# Minibinder interface with a polyamine aminopropyltransferase

The starting design is a 92-residue minibinder that lays one strand and one helix against a polyamine aminopropyltransferase from Silvanigrellaceae. All structures and effects here are a model's predictions, plausible but untested by experiment.

Target, possibly one domain of the protein: MFVNKPKSNIWMTEYLSPSEIYRSLVSEVIYQGKSLFQNISIVKLLNDSKALYLDNQLQSTTADEFIYHETIVHIPFILNKNPESILIIGAGEGATAREALKWKTVKEITLIEIDKDVIDFCAKYLPEMSLNSYKDPRVKIEICDARVFLENTTKKFDVIICDLCDQNLDKNQIINIDFLKKCKNILNENGNICIQSGEMPFQKNISFSNYIQMLKTEFNTVKIFTAWIPSFCRNWSFVLLHNKKDKSILIEEIKNIIVEKIDKELLYINDQTILGVLNPPKYIQDFEK

Starting binder: SEQVIYVIDISGEDFTDPDEEKEFTVTDEDGKTWTLTMKVKFINMLQAGQNLSIDAKSGDDELTLWLTVANGRLFASTLPLTEEDKEELAAQ

Backbone model:
């Protein structure tokens, strides 16, 4: 079973719910510190993957992060068809920018992160996540509150990715009606927004239903899609928002976009995977109604 | 079953070398002694508020203990600690 077990017998413990705990054996502590905003832990796990934790919440592991980051980036990009100007809110570990940079059409990426330490320490201790995306001349990093950026920006974007840390839907949220209106006002024609929206509930969930209904007050199309992220032990939700006419996209069109516009081979998304992602189970579709 | 929370005074310990190993012991109701062995860096993680658990040893036997640190004391619980539990322990 085990070839070599590290001498450490310490486990990162994550409370997934009041009744569910997940533990991951720590083989090495790469970094532990506190920024002005949060605790930051970077550890190596038994399977040699590295994991980023912010305030005791797992954000990513190098083993399966491609599932998350390909989903949040390439789904909205493919549906935009020709993304050139990109806004990324959050995602200071650089993987979202890394995935966006795979597109030949991308001319500029604006990345907004409030916590400079997340950027600096991920660049230093998790370089495999960003793969130098921070240094690409198309990437412009702004260290600021996203709400301040949205208030003051004169730029417009083809795709806005909201990759903020997990939100408690029962509390005051950063993503509220004012935030959504400001994002809507800075979208180019045919632009869209993709928001990571936390664990996908199974059925009737008033907080998630209220969240979806709030999104529908500002956008004609609110589309839920999910990805199973093994390290999260959860089906994870993403919500696509836009105001253009909702049209079916043909599989041949998807194939052509991927072949012609994406410079790198993807690990998770292709023309077949996206069909599953865009056609979630009925109980998920029911949250859209 | 019933939660047991062991309390270990660590206020006199030297935590300046993160790679140094510390060894602590707790004794259960049957008189069995369990050893908790961890590097200082993990105590520092606990002090920063990280949620950790440990496999404590007694001979060939293992016992999972969920950890928190407050006020110079290491708390080791036989059941997972909620945030409410940690707040109550810190208030002691």
């Amino acid at each position: 079973m085990f070839v070599n077990k590290p001498k450490s017998n310490i486990w990162m413990t994550e409370y997934l719910s009041p009744s569910e705990i997940y533990r991951s054996l720590v083989s090495e502590v790469i970094y532990q510190g506190k920024s002005l905003f949060q605790n930051i832990s970077i550890v190596k796990l038994l399977n040699d993957s590295k994991a980023l934790y912010l305030d005791n919440q797992l954000q990513s592991t190098t083993a399966d992060e491609f599932i998350y980051h390909e989903t949040i980036v390439h789904i909205p990009f493919i549906l935009n068809k020709n993304p050139e100007s990109i806004l990324i809110i959050g995602a200071g570990e650089g993987a979202t920018a890394r995935e966006a940079l795979k597109w030949k059409t991308v001319k500029e990426i604006t990345l907004i992160e409030i916590d400079k330490d997340v950027i600096d320490f991920c660049a230093k201790y998790l370089p495999e996540m960003s793969l130098n995306s921070y240094k690409d001349p198309r990437v412009k990093i702004e260290i600021c509150d996203a709400r301040v950026f949205l208030e003051n920006t004169t730029k417009k974007f083809d795709v806005i990715i909201c990759d903020l840390c997990d939100q408690n839907l029962d509390k005051n949220q950063i993503i509220n009606i004012d935030f959504l209106k400001k994002c809507k006002n800075i979208l180019n024609e045919n632009g869209n927004i993709c928001i990571q929206s936390g664990e996908m509930p199974f059925q009737k969930n008033i907080s998630f239903s209220n969240y979806i209904q709030m999104l529908k007050t500002e956008f004609n199309t609110v589309k839920i899609f999910t990805a199973w992220i093994p390290s999260f032990c959860r089906n994870w939700s993403f919500v696509l928002l836009h105001n253009k006419k909702d049209k079916s996209i043909l599989i041949e069109e998807i194939k052509n976009i991927i072949v012609e516009k994406i410079d790198k081979e993807l690990l998770y998304i292709n023309d077949q995977t996206i069909l599953g992602v865009l056609n979630p189970p009925k109980y998920i579709q029911d949250f859209e109604k | 079953s019933e939660q047991v929370i062991y309390v270990i005074d660590i206020s006199g310990e030297d935590f300046t070398d993160p790679d140094e190993e510390k060894e602590f012991t707790v004794t259960d109701e049957d008189g069995k002694t369990w050893t908790l062995t961890m590097k200082v860096k993990f105590i520092n993680m606990l002090q920063a508020g990280q949620n950790l658990s440990i496999d404590a040893k007694s001979g060939d036997d293992e016992l999972t203990l969920w950890l928190t640190v407050a006020n110079g004391r290491l708390f080791a619980s036989t059941l997972p600690l909620t945030e409410e539990d940690k707040e109550e322990l810190a208030a002691q």

Binder strand 4 pairs with the target backbone: N51, S53 and D55 hydrogen-bond to target T13, W11 and N9, respectively. Between them, L52 and I54 rest on target I10. Helix 1 covers target V26, V29 and Q32, while the binder loop holding P80 and L81 reaches target Y15 and I21. Each mutant is built on the best design so far and compared with it.

## Helix 1 and the approach to strand 4

G49R/N51S changes a loop glycine whose backbone bonds to target N56, and an asparagine touching target T13 and N56. The mutant scores about level with the start and is not kept. Both backbone bonds to target N56 persist and S51 adds a hydrogen bond there, while L81 loses its bond to target Y15. Reliance on backbone contacts may explain the tolerance.

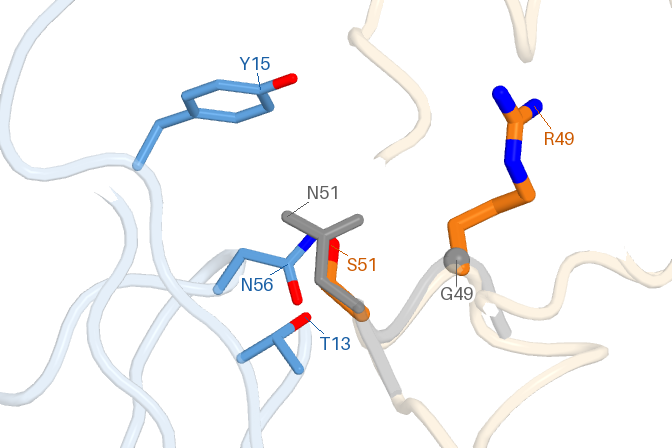
G49R/N51S near target T13, Y15 and N56, with old side chains gray, new ones orange and target residues blue. Dashes in these pictures mark polar contacts in a single prediction; the discussion ignores those that don't recur across predictions.

A48L/L52Y replaces a helix alanine contacting target Q32 and N39, and the leucine lying on target I10 and M12. The predicted loss is large, and the model cannot place the binder reliably. Either larger side chain could crowd the interface.

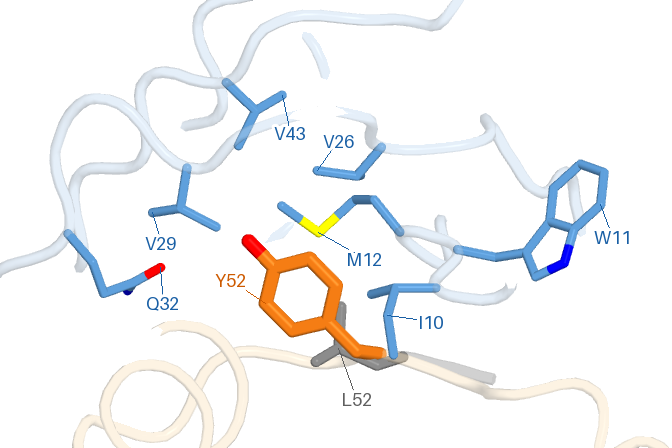
L52Y among target I10, M12, V26 and V29.

M45L/K86M alters a helix 1 methionine touching target M12, V29 and Q32, and a helix 2 lysine with no lasting contact. The pair is predicted to improve binding and becomes the best design so far. L45 retains target V29 and Q32, and M86 grazes target Y15. Q50 gives up its bond to target S41 and packs against target N56, which N51 releases. Leucine may fit this hydrophobic patch more compactly, but neither swap is tested alone.

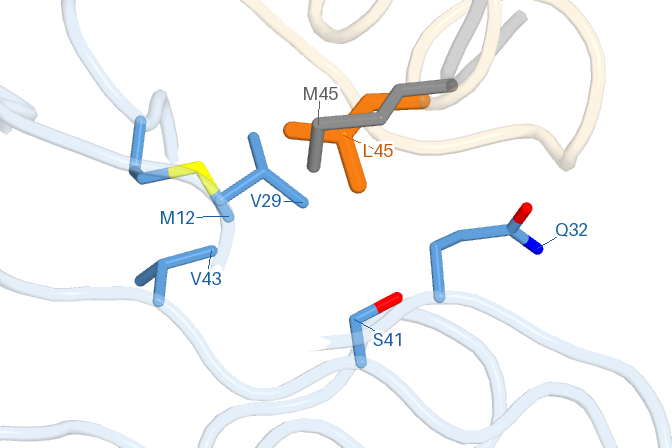
M45L beside target M12, V29 and Q32.

In N51L/I54V, the outgoing asparagine now rests on target T13 and Y15, and the isoleucine on target N9 and I10. The modelled interaction is essentially unchanged, so neither swap carries forward. L51 keeps the asparagine's contacts and V54 holds only target I10. Target T13 gains a bond from Q50 and loses one from S53, changes that may cancel.

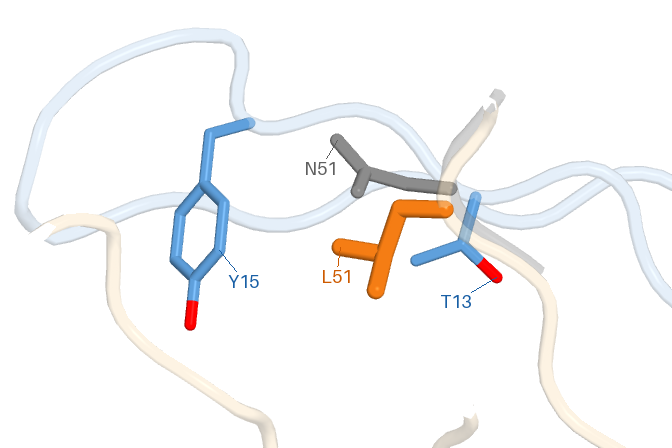
N51L next to target T13 and Y15.

L45H/L81H puts histidines in place of the leucine on target V29 and Q32 and the loop leucine whose backbone bonds to target Y15. It scores far below the best design so far, with no dependable pose. A polar ring probably suits target V29 poorly, though the loop swap may contribute.

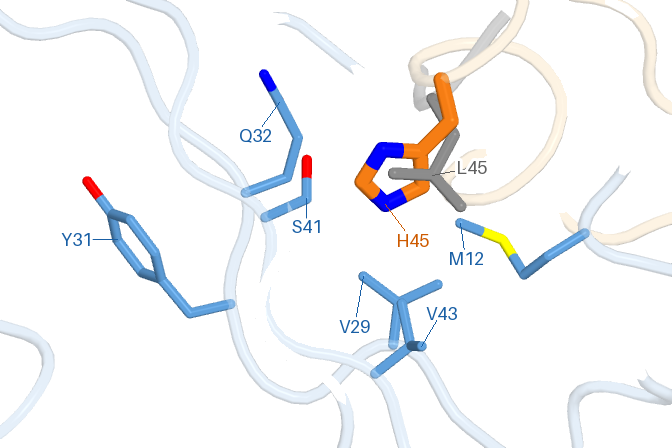
L45H overlaid on the earlier pose, near target M12, V29 and Q32.

F42Y/L45K changes the phenylalanine covering target I10, V26 and V29, along with the leucine on target V29 and Q32. The modelled interaction gets much weaker, and the binder's position becomes uncertain. Burying a hydroxyl and a charge against nonpolar side chains is likely costly.

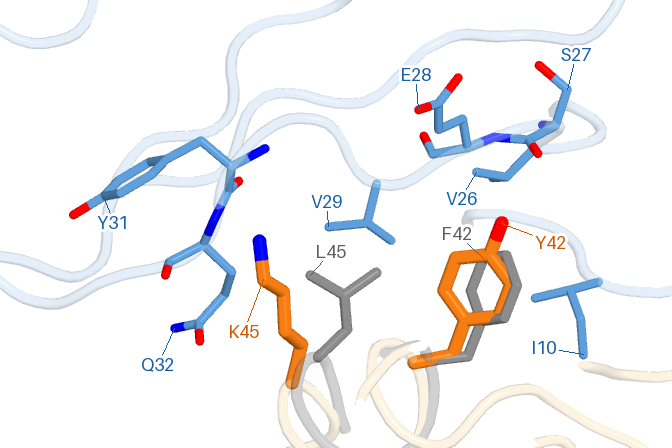
F42Y/L45K overlaid on the earlier pose, near target I10, V26, V29 and Q32.

## The paired strand and its neighbours

S53Y/D55Y replaces two strand-pairing residues: the serine also hydrogen-bonds to target T13 and R23, and the aspartate to target W11. The mutant is far inferior by the score and has no trustworthy pose. Two bulky rings may disrupt the polar network beside the paired backbones.

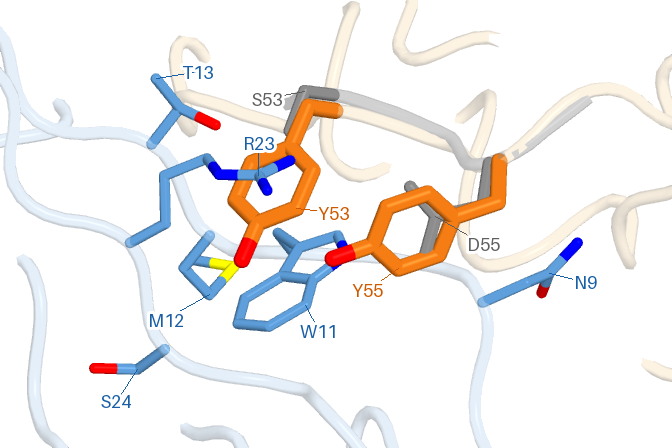
S53Y/D55Y overlaid on the earlier pose, with target N9, W11, T13 and R23.

F42Y/N44S revisits the ring on target I10, V26 and V29 and shortens a helix asparagine that brushes target Q32. This is predicted to impair binding. Y42 keeps the same partners, while S44 makes no steady contact. The hydroxyl may be unwelcome in the nonpolar patch, but its effect cannot be separated from N44S.

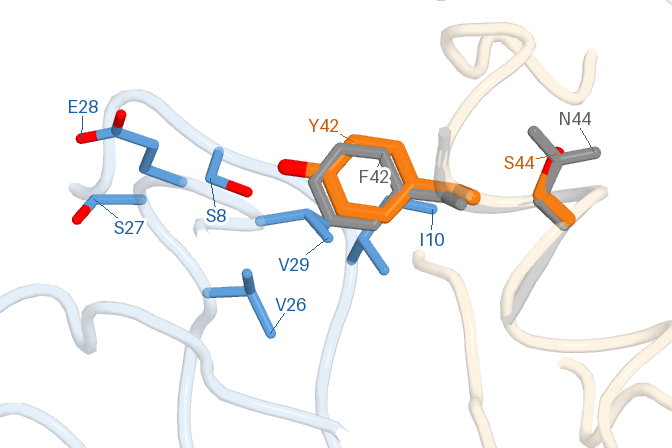
F42Y/N44S with target I10, V26 and V29.

Q50N/D55F changes the loop glutamine lying against target M12 and N56, and the aspartate bonded to target N9 and W11. A large predicted loss follows. N50 keeps its contacts and adds a bond to target S41. F55 stays paired with target N9 and leans on it, but the bond to target W11 disappears, as does one from S53 to target T13. Those missing polar contacts may outweigh the gains.

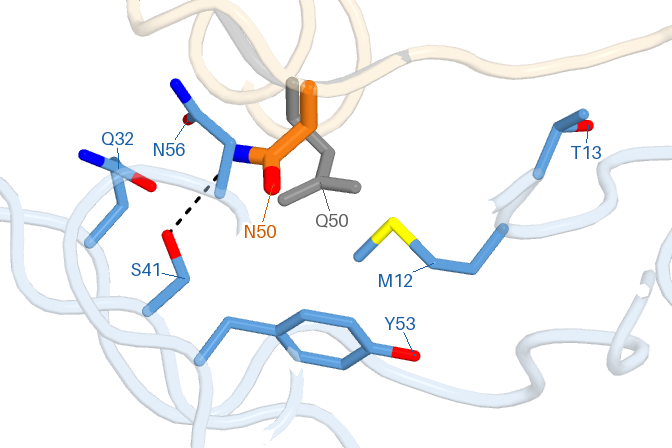
Q50N near target M12, S41 and N56.

S53L/L81F swaps the serine bonded to target T13 and R23, and the leucine whose backbone meets target Y15. It scores far below the best design so far, and no convincing complex forms in the model. Leucine cannot replace the serine's side-chain hydrogen bonds, a plausible cause, although F81 may also matter.

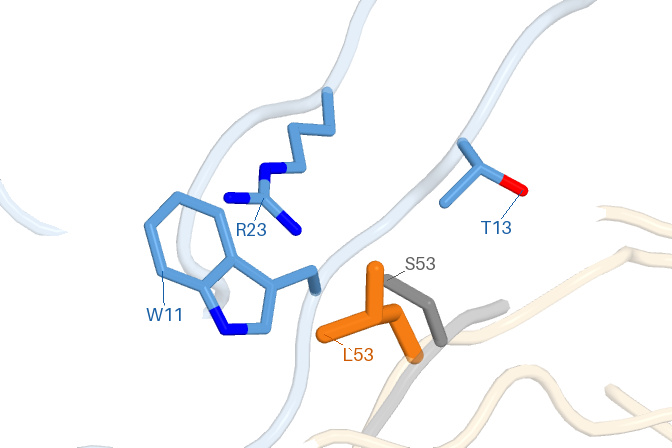
S53L facing target W11, T13 and R23.

L52F/S53Y enlarges both the leucine on target I10 and M12 and the serine bonded to target W11, T13 and R23. Predicted binding is greatly impaired. The binder shifts: F52 holds only target I10, binder Y53 moves to target N9, and backbone bonds to target N39 and N56 vanish. Helix 1 finds new bonds to target V29 and Q32, but the rings appear incompatible with the original strand pairing.

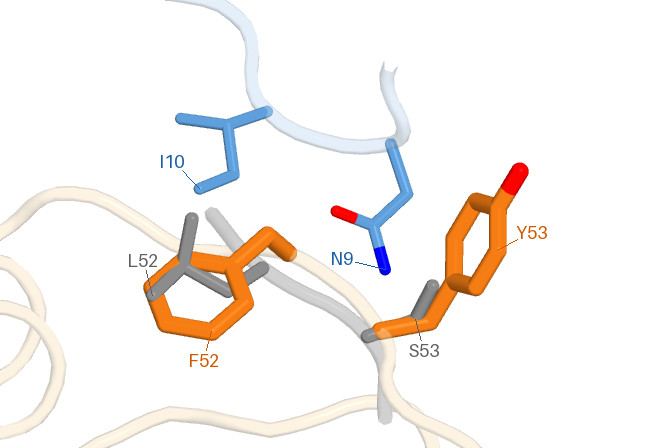
L52F/S53Y near target N9 and I10, with the old binder laid onto the new pose.

S53R/I54V changes that same serine and the isoleucine on target N9 and I10. By the score it is far inferior, and its placement is unresolved. Arginine may be both too long and repelled by target R23. It is the likelier cause, since I54V is tolerated alongside N51L.

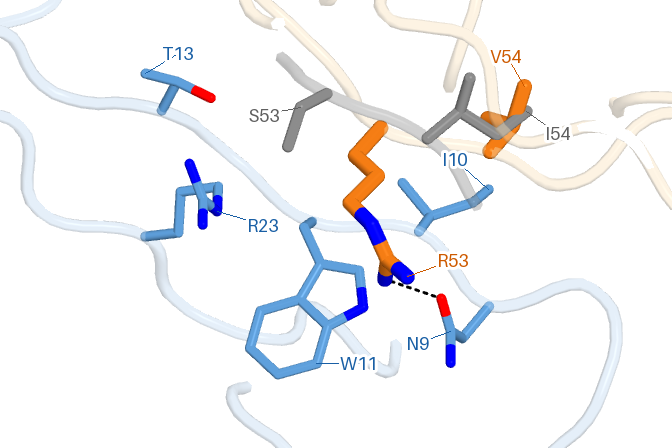
S53R/I54V with target N9, I10, T13 and R23.

L52V/E62D shortens the leucine on target I10 and M12, and a strand 5 glutamate without steady target contact. The modelled interaction becomes much weaker. V52 only skims target I10 through T13, S53 loses its backbone bond to target T13, and D62 stays uninvolved. Valine is probably too short to fill the leucine's space.

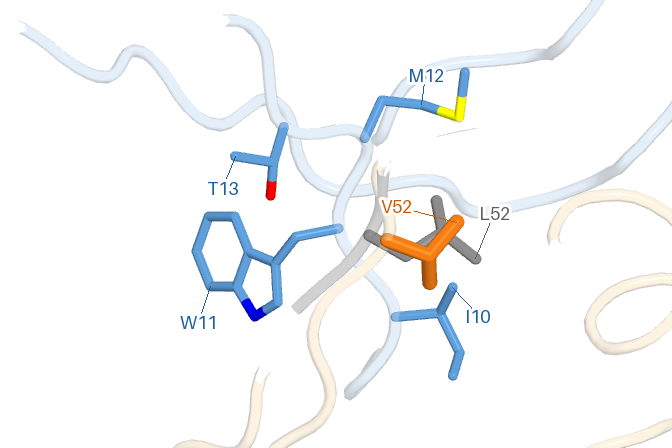
L52V beside target I10, W11, M12 and T13.

## The rim and the adjoining core

K41S/E62S replaces a helix lysine resting on target V29, and the noncontacting glutamate. The result is a predicted gain, and both swaps carry forward. Binder S41 still touches target V29 and S62 has no steady partner, so the contacts do not explain the gain.

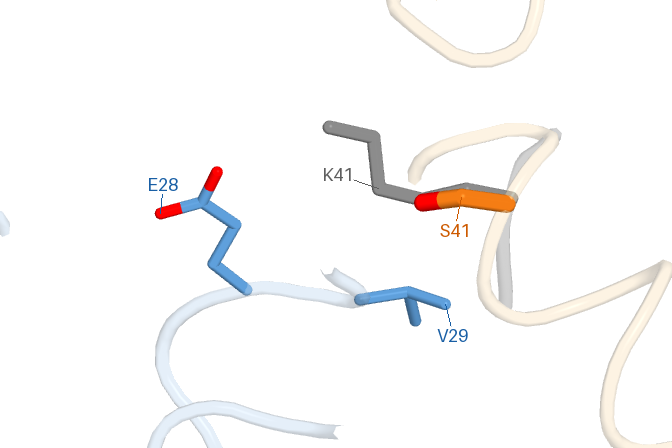
K41S near target E28 and V29.

M38L/N51D alters a strand 3 methionine on target I10 and the asparagine on target T13 and Y15. It scores about the same as the best design so far, which stays in place. Both new residues keep the old contacts. Position 51 again seems permissive, perhaps because its pairing uses the backbone.

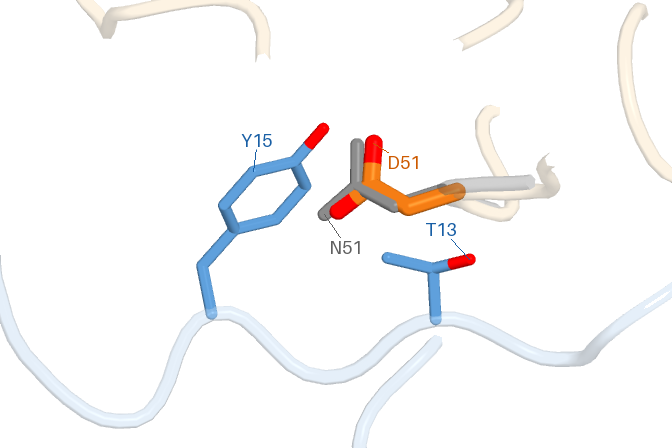
N51D beside target T13 and Y15.

I54V/W66Y trims the isoleucine on target N9 and I10, and a strand 5 tryptophan lightly touching target T13, Y15, I21 and R23. The mutant is superior by the score and is kept. V54 retains both partners, Y66 settles against target I21, and N51 stops packing against target T13. The smaller ring may seat better. The earlier neutral result with N51L/I54V points toward W66Y without isolating it.

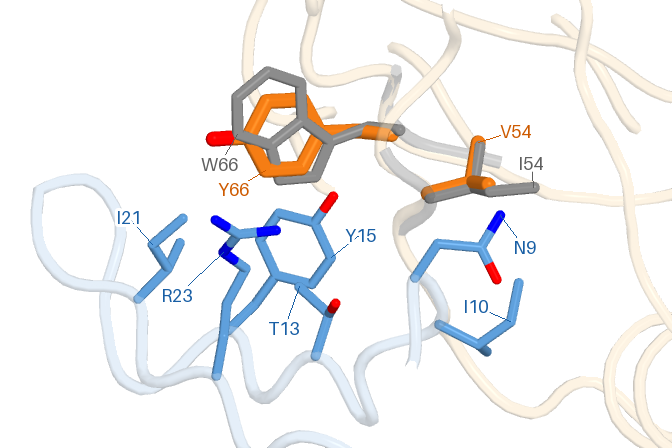
I54V/W66Y with target N9, I10, Y15 and I21.

L52H/Y66I replaces the leucine on target I10 and M12 and the new tyrosine on target I21. The predicted loss is large, leaving no reliable pose. Histidine probably matches the leucine's site poorly in shape and polarity, and losing the ring at binder position 66 may add to the cost.

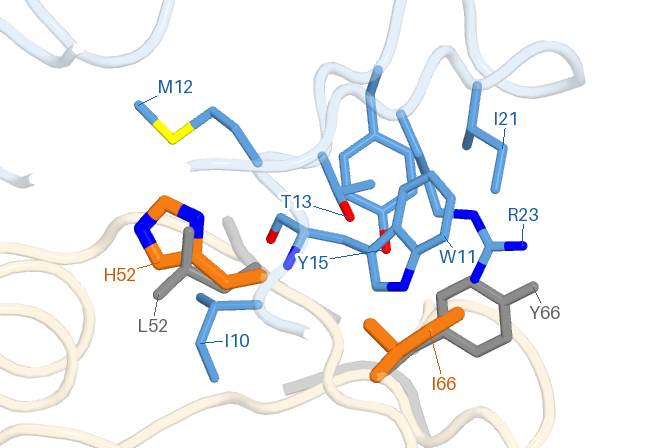
L52H/Y66I among target I10, M12, Y15 and I21.

## The whole interface

The best design overall carries K41S/M45L/I54V/E62S/W66Y/K86M. It scores far above the start, and its interface is predicted with confidence.

Final binder: SEQVIYVIDISGEDFTDPDEEKEFTVTDEDGKTWTLTMKVSFINLLQAGQNLSVDAKSGDDSLTLYLTVANGRLFASTLPLTEEDMEELAAQ

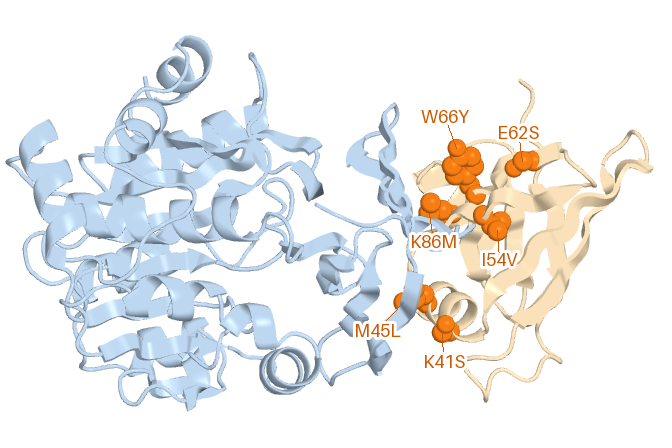
The final complex, with the target pale blue, the binder pale orange and side chains that differ from the start as orange spheres.

The predictions favor a binder strand paired with target N9, W11 and T13, supported by small, polar S53 and D55 bonding to target T13, R23 and W11. Beside it, they favor a closely fitted hydrophobic core: L52 on target I10 and M12, F42 on target I10, V26 and V29, and L45 on target V29 and Q32. At the rim, the favored design places Y66 on target I21 and M86 on target Y15. Binder position 51 accepts varied side chains, and 54 takes isoleucine or valine.

Because swaps come in pairs, advice on single positions is inferred. The predictions argue against bulky residues at binder positions 53 and 55, added polarity or charge at 42 and 45, and either a ring or a shorter side chain at 52.